# Designing a nanobody against a Novosphingobium uroporphyrinogen III synthase domain protein

The target was a Novosphingobium protein containing a uroporphyrinogen III synthase domain, a fold associated with tetrapyrrole biosynthesis.

Target sequence: MNPPIVILRPEPGASASLQAAVALGLDAYAFPLFITAAREWDAPAPDAFDALLLGSANALRHGGEGLDAYAGKPAYCVGDVTTQAAVSRGLAVAGQGSGGLQDVLDKVSGHTRLLRLSGEERVTLCPPPGVTVEERVVYASLPAPMPMELARLMGVAALPGLIVMLHSGAAARHFVAECARLGLSRARIVAITIGPRVAQICDETGGWRDVLTASEPSDAAMLALARQTCQTETGLHGTGLDGGLAGQ

Starting nanobody: DVQLVESGGGLVQPGGSLRLSCAASGRTFSISFMGWFRQAPGKEREFIGAILVRYGITYYALSEKGRFTISRDNSKNTLYLQMNSLRPEDTAVYYCAAKGRRITLDEDNYDYWGQGTLVTVSS

Here is the predicted structure of the unmutated complex.
């Protein structure tokens, strides 16, 4: 019997990871521990800046009516999802990168006064010479209580254990805090982390059966590691012994 | 694509017992959780309990005092609610519900619902 795979990241990522996990034949469940919520912000006049700098589609999803005045404004975006969200809000995508937001910022051309729309937690940027970045916080990721379903699943001694996918340090810390609040043991949990920084948080909190780090910081690498972990835990390749997950 | 049909409701005296059934049909392989809810006249729908189908793990609302037992027959895709020591305040329409592998933060956000079966507890 394969251990359940627990996905904690907020939507829409939770559904995306779940869909991918099920496609790999994993016994996965999504229990988002965070809600993305809008923050009130004072939208600058459109002529106060040249272009938008956008690191996440969440700025477009949660920016509200303040974005309505920005139709046609140039935008620099990280990744396809942010780009599509910007187009949906009427922005003119002037550049797109696949690295981090600093990499996109370093490649800005023709615009010198940028407005960054971001979440409360954000990386510090170093603008190139001649470029200014004004910032507005338009969303936040708020922790939610652990769902009763997850708490019950963790308490079942008959299960072979759990695999928990941790996509962020905030998720690792909040999951641990909720386990402590509810008196739940992590001793039978294998934590799969997106990167070494999250793994270090898990190591510092302790109490896990094991802490594993994906080979690269991607959901696909985490899922591949989850699949390998299921095969190791059961001694089987590709399927469990519990009467079949096929067709899910 | 999933249909749920409750049965077994009716009139029962205080202190009596009743077993409700919920037959699932259609794309039942997509169901990961099945649960029972009830709605008394003039009140909001309330969660009773559910089962995680694959593992047979049942769980109940915190207000539940152990009079009700949830079980499932996997071979028939049928969920049961055994209700014992019934009281007049248990009078309600009882609903079966089902959902897939994604758990929302709203407990009553189930994907599929039955039409309900009425239970009346009266002398």
């Amino acid at each position: 019997m394969n251990p359940p795979i627990v996905i904690l990241r907020p939507e829409p990522g939770a559904s995306a990871s779940l869909q991918a996990a099920v496609a790999l034949g994993l016994d996965a469940y999504a229990f988002p521990l965070f809600i993305t919520a809008a923050r009130e912000w004072d939208a600058p006049a459109p002529d106060a800046f040249d272009a938008l700098l956008l690191g996440s589609a969440n700025a477009l999803r949660h920016g509200g009516e303040g974005l309505d005045a920005y139709a046609g404004k140039p935008a620099y975006c990280v990744g396809d999802v942010t780009t599509q969200a910007a187009v949906s809000r009427g922005l003119a995508v002037a550049g797109q990168g696949s690295g981090g937001l600093q990499d996109v910022l370093d490649k800005v051309s023709g615009h010198t006064r940028l407005l960054r729309l971001s979440g409360e937690e954000r990386v510090t940027l170093c603008p190139p010479p001649g470029v200014t970045v004004e910032e507005r916080v338009v969303y936040a990721s708020l922790p939610a209580p652990m769902p009763m379903e997850l708490a019950r699943l963790m308490g079942v001694a008959a299960l072979p254990g759990l695999i928990v996918m941790l996509h962020s340090g905030a998720a690792a810390r909040h999951f641990v805090a909720e386990c402590a609040r509810l008196g739940l043991s992590r001793a039978r949990i294998v934590a799969i982390t997106i990167g070494p920084r999250v793994a270090q948080i898990c190591d510092e909190t302790g109490g896990w059966r094991d802490v594993l780090t994906a080979s690269e910081p991607s959901d696909a690498a985490m899922l591949a590691l989850a699949r390998q972990t299921c095969q190791t835990e059961t001694g089987l390749h590709g399927t469990g012994l519990d009467g079949g997950l096929a067709g899910q | 694509d999933v249909q749920l049909v409750e049965s077994g409701g009716g009139l029962v005296q205080p202190g009596g017992s009743l077993r409700l059934s919920c037959a699932a049909s259609g794309r039942t392989f997509s169901i990961s959780f099945m649960g029972w809810f009830r709605q008394a006249p003039g009140k909001e729908r309330e969660f009773i309990g559910a089962i995680l189908v694959r593992y047979g793990i049942t769980y109940y609302a915190l207000s539940e005092k152990g009079r009700f037992t949830i079980s499932r027959d996997n071979s028939k895709n049928t969920l049961y609610l055994q209700m014992n020591s019934l009281r007049p305040e248990d009078t309600a329409v009882y609903y079966c519900a089902a959902k897939g592998r994604r758990i929302t933060l709203d407990e009553d956000n189930y994907d599929y619902w039955g039409q309900g079966t009425l239970v009346t507890v009266s002398s």

The site combined the target's N-terminal region, including Glu11 and the stretch from Asp27 to Ile35, with a helix and its flanking loops between Ala144 and Pro160. The 123-residue nanobody is numbered sequentially, not by an antibody scheme. All structures and outcomes here are computed predictions, untested by experiment.

## 1. R102S

With R102S in CDR3, predicted affinity fell sharply from that of the starting design. Binder Arg102 had formed a salt bridge with target Glu11, and the mutant had no reliable docked position. Serine is short and neutral, so losing that charge pair was a plausible cause.

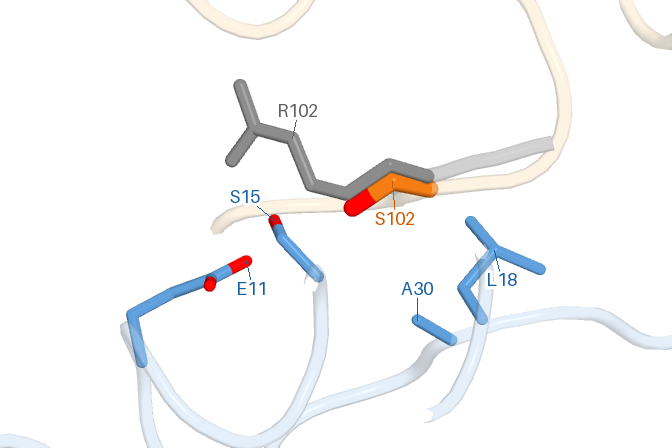
R102S is shown with the old side chain in gray, the new one in orange, and target Glu11, Ser15, Leu18 and Ala30 in blue. Only one of the repeated predictions is pictured each time, with dashes for its possible hydrogen bonds; only those that persist from model to model count as bonds in the text.

## 2. Y59P

The modelled grip of the Y59P mutant loosened greatly. In CDR2, Tyr59 had rested against target Met148, Glu149 and Arg152 and hydrogen-bonded to Glu149. The mutant could not be placed with confidence. Proline lacks the aromatic ring and hydroxyl, and may also have distorted the backbone.

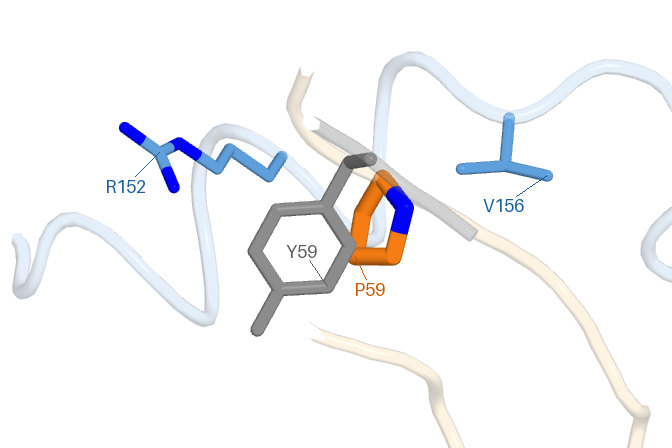
Y59P is shown near target Arg152 and Val156, with the old binder laid onto the new pose.

## 3. R101F and L105T

When R101F and L105T were made in CDR3, predicted recognition continued essentially unaltered. Binder Phe101 kept the contact with target Tyr29 and the backbone hydrogen bond with Ala30, but lost arginine's Leu18 contact, Asp27 salt bridge and hydrogen bond to the Ala28 backbone. Binder residue 105 traded target Ile35 and Ala144 for Pro145.

The nanobody shifted, and CDR2 left target Met148 while gaining Asn2, Ala158 and Leu159, which may have offset the losses. Neither edit was kept.

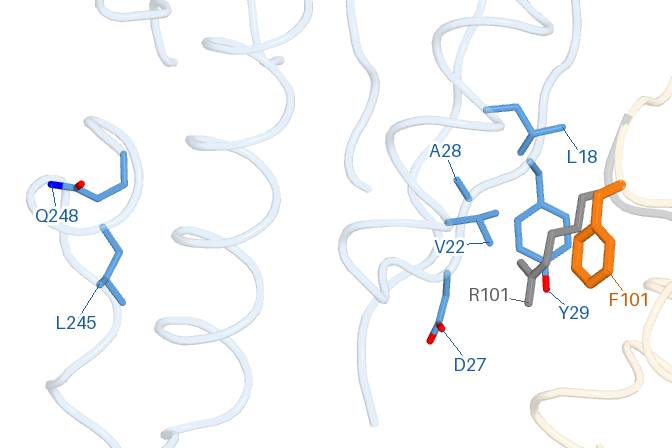
R101F is shown with target Leu18, Val22, Asp27, Ala28 and Tyr29.

## 4. I103Y and E107V

For I103Y with E107V, both in CDR3, computed binding deteriorated versus the running best. Like isoleucine, binder Tyr103 formed a backbone hydrogen bond with target Ala30 and touched Phe31 and Glu149, and it also reached Pro147. Binder residue 107 had no lasting target contact in either form. The contacts did not explain the decline, and either edit could have caused it.

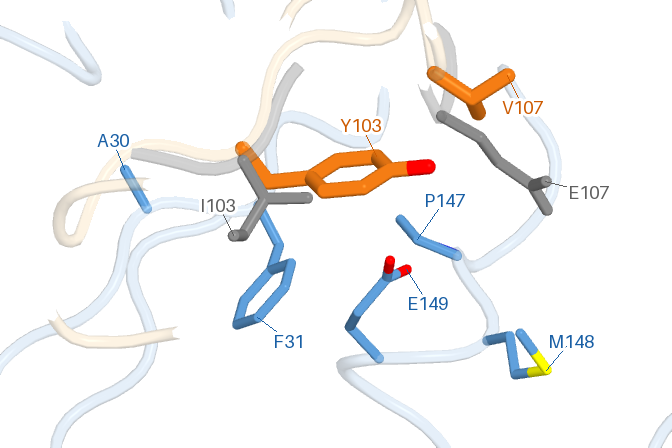
I103Y and E107V are shown with target Ala30, Phe31, Pro147, Met148 and Glu149.

## 5. S32K

With S32K in CDR1, expected affinity decreased steeply. Binder Ser32 had only grazed target Tyr29, yet the mutant gave no dependable complex. A long, charged side chain may have been hard to accommodate there.

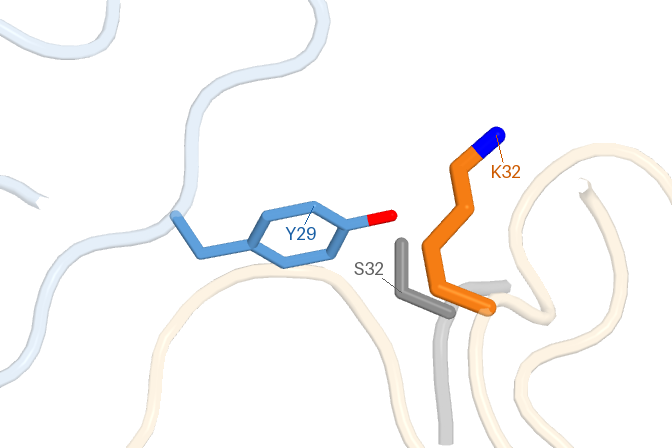
S32K is shown beside target Tyr29.

## 6. I103R

The I103R mutant's predicted hold on the target was far looser. Binder Ile103 had lain against target Phe31 and Glu149 while pairing its backbone with Ala30. With arginine, no convincing arrangement emerged, despite the nearby glutamate. Its length and charge may have suited this partly hydrophobic spot poorly. The starting design remained the running best.

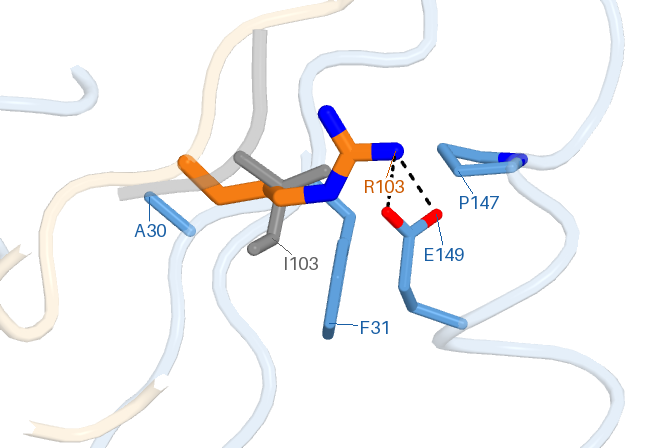
I103R is shown with target Ala30, Phe31, Pro147 and Glu149.

## 7. L52M

Once L52M was made in CDR2, modelled recognition improved. Binder Leu52 had contacted target Tyr29, and methionine retained that contact while extending to Leu153. Its longer, flexible, nonpolar chain probably spanned the target's strand and helix better than branched leucine. This mutant became the running best.

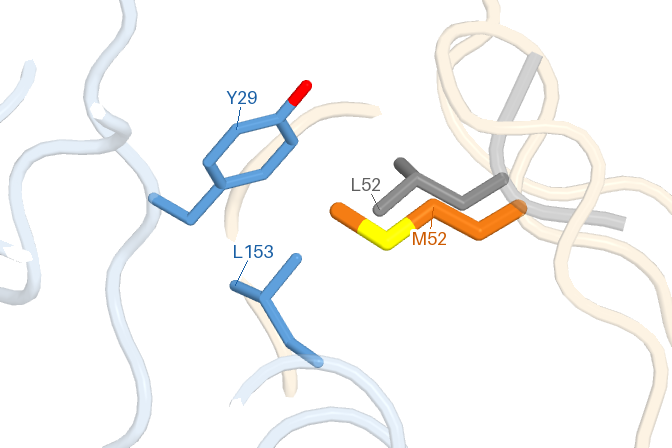
L52M is shown with target Tyr29 and Leu153.

## 8. I57V and I103T

For I57V in CDR2 with I103T in CDR3, predicted binding improved over the running best. Binder Ile57 had touched target Arg152, Leu153 and Val156, whereas valine met the nonpolar patch of Val156, Ala158 and Leu159. Binder Thr103 preserved the backbone bond to target Ala30 and the Phe31 contact, exchanging Glu149 for Pro147.

Both replacements were smaller but still beta-branched, which may have allowed a closer fit, though neither was tested alone. Both joined L52M in the running best.

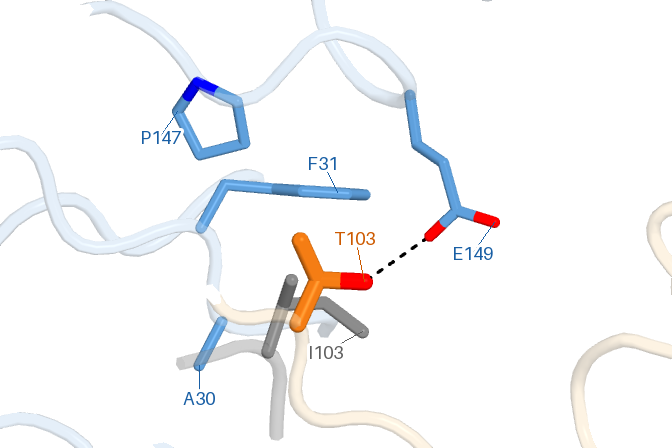
I103T is shown with target Ala30, Phe31, Pro147 and Glu149.

## 9. V53W and R101P

With V53W in CDR2 and R101P in CDR3, computed affinity dropped greatly. Neither valine nor tryptophan at binder position 53 engaged the target consistently. Binder Pro101 retained target Leu18, Tyr29 and the Ala30 backbone bond, but gave up Val22 and the hydrogen bond to the Ala28 backbone. This mutant alone could not separate the effects of the two edits.

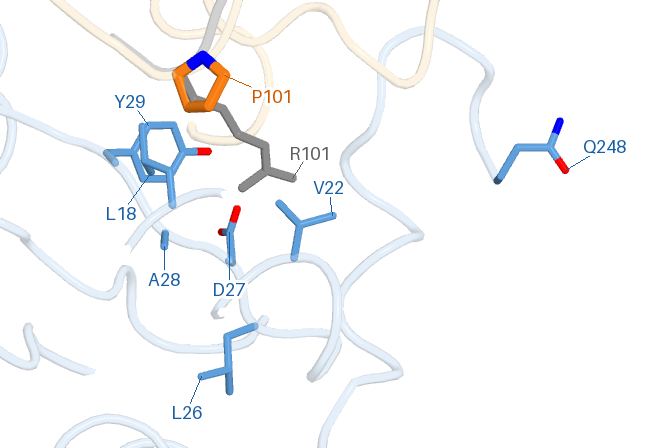
R101P is shown with target Leu18, Val22, Ala28 and Tyr29.

## 10. R101P

The predicted grip of the single R101P mutant neither tightened nor loosened appreciably. Proline again lost target Val22 and the Ala28 bond while keeping Leu18, Tyr29 and the backbone pairing with Ala30. Arginine's extra contacts therefore seemed dispensable, pointing to V53W as the problem in the previous mutant. The running best retained Arg101.

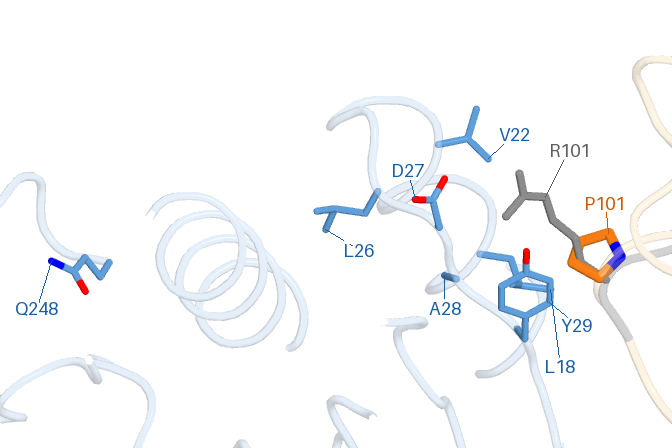
R101P is shown near target Leu18, Val22 and Leu26 through Tyr29.

## 11. R54K and D106F

When R54K in CDR2 and D106F in CDR3 were made, modelled recognition deteriorated severely. Binder Lys54 maintained arginine's salt bridge with target Asp27. Binder Phe106 reached target Glu11 and Pro32, where aspartate had made no stable contact.

The nanobody moved, bringing its Thr104 to target Glu11 and its Val57 to Arg152. However, binder Lys99 lost its salt bridge with target Glu149, and binder Arg101 lost Leu18 and the Ala28 bond. The new contacts apparently did not repay these losses.

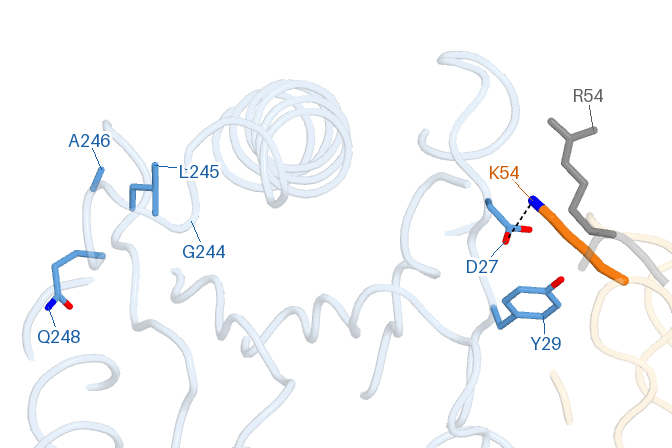
R54K is shown with target Asp27, Tyr29 and C-terminal residues including Leu245.

## 12. R54K and R102S

For R54K with R102S, expected binding declined versus the running best. Binder Lys54 still paired with target Asp27, but binder Ser102 merely brushed target Glu11, Leu18 and Ala30. Loss of the Glu11 salt bridge was a likely contributor, as in the first mutant, though R54K could have shared the blame.

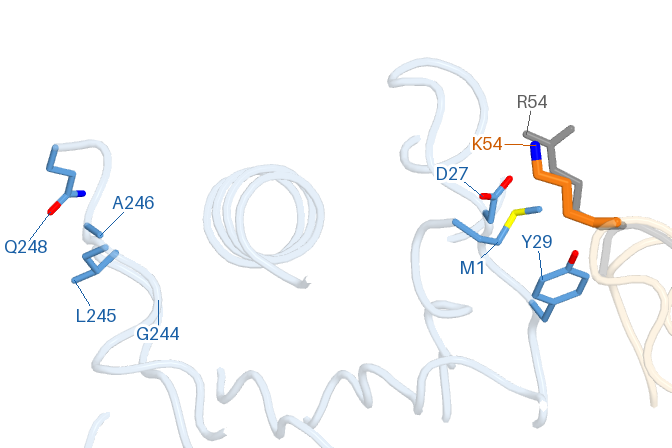
R54K is shown with target Met1, Asp27, Tyr29 and the C-terminal tail.

## 13. R102S and D106F

With R102S and D106F, predicted affinity decreased sharply. Binder Ser102 lost the target Glu11 salt bridge and only skimmed Leu18 and Ala30, while binder Phe106 gained target Ile35. The pose changed, binder Phe33 and Arg101 came off target Tyr29, and binder Tyr59 lost its hydrogen bond to Glu149. An added hydrophobic contact evidently did not rescue R102S.

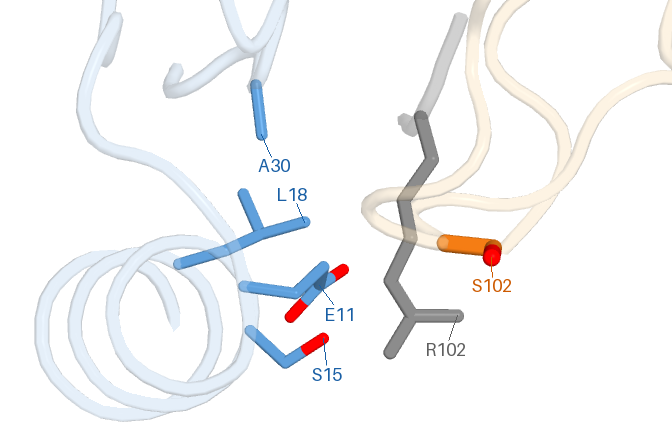
R102S is shown with target Glu11, Ser15, Leu18 and Ala30.

## 14. V53W

The computed grip of the single V53W mutant loosened drastically. Binder position 53 still made no sustained target contact. Elsewhere, binder Phe33 lost target Tyr29 and binder Tyr59 lost its hydrogen bond to Glu149, although binder Thr103 gained a Glu149 contact. The bulky ring probably acted indirectly by disturbing the nanobody's loops, which could also account for mutant 9.

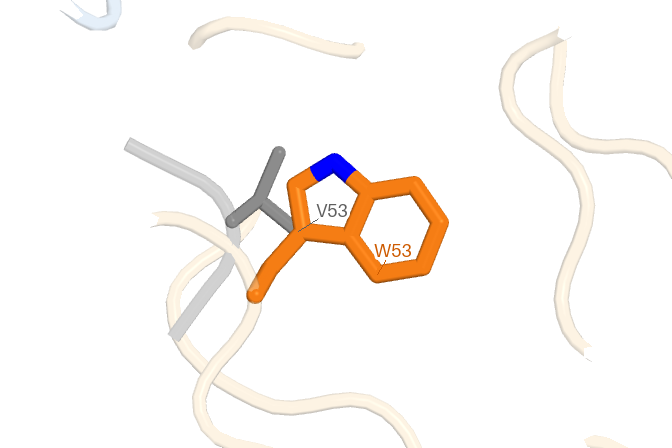
V53W is shown with no target residue close enough to draw.

## 15. R54K

When R54K was made alone, predicted recognition deteriorated greatly, even though the salt bridge to target Asp27 survived. The nanobody shifted, and its Tyr55, Val57 and Tyr59 lost target Met1, Val156 and Arg152, respectively. Binder Val57 gained target Arg152, while binder Arg102 gained Leu18 and a salt bridge with Asp27.

Arginine's reach and flat guanidinium group may have positioned CDR2 in a way that charge alone could not. Every R54K mutant fared worse, although the contacts did not explain why the combination with R102S suffered less.

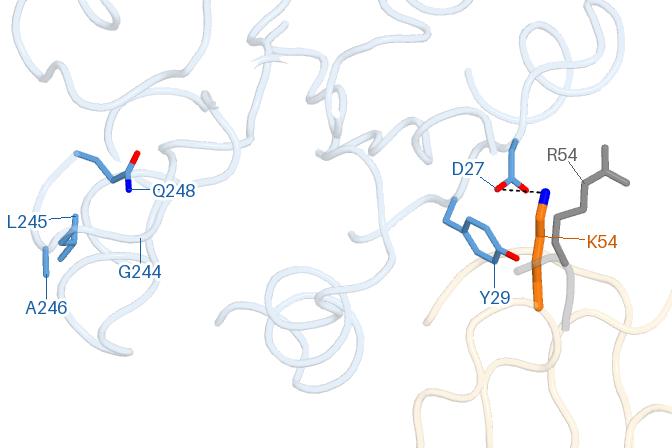
R54K is shown near target Asp27, Tyr29, Gly244, Leu245, Ala246 and Gln248.

## The best design and what the predictions favored

The overall best carried L52M, I57V and I103T. Its predicted binding was far better than that of the start, with moderate confidence in the modelled interface.

Final nanobody: DVQLVESGGGLVQPGGSLRLSCAASGRTFSISFMGWFRQAPGKEREFIGAIMVRYGVTYYALSEKGRFTISRDNSKNTLYLQMNSLRPEDTAVYYCAAKGRRTTLDEDNYDYWGQGTLVTVSS

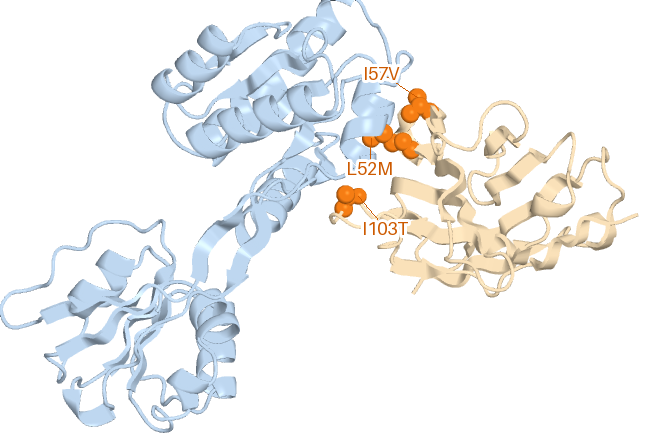
The whole complex is shown with the target in pale blue, the binder in pale orange, and the L52M, I57V and I103T side chains as orange spheres.

In CDR2, the predictions favored a flexible hydrophobic Met52 against target Pro4, Tyr29 and Leu153. They also favored arginine at binder positions 54 and 102, facing target Asp27 and Glu11, and a hydrogen-bonding Tyr59 at target Glu149, though only proline was tried there. Compact Val57 and Thr103 were favored as a pair.

Binder positions 101 and 103 paired their backbones with target Ala30, and the side chain at 101 tolerated change. Binder Phe33, Tyr55 and Leu105 supplied further nonpolar contact, and Lys99 and Tyr110 engaged target Glu149, but none was edited alone.

The predictions argued against lysine at binder positions 32 and 54, tryptophan at 53, proline at 59, serine at 102 and arginine at 103. Mutants containing D106F, or I103Y with E107V, also fared worse, although those edits were never isolated. Overall, the models preferred modest changes in shape that preserved the arginine salt bridges at 54 and 102 and the backbone pairing.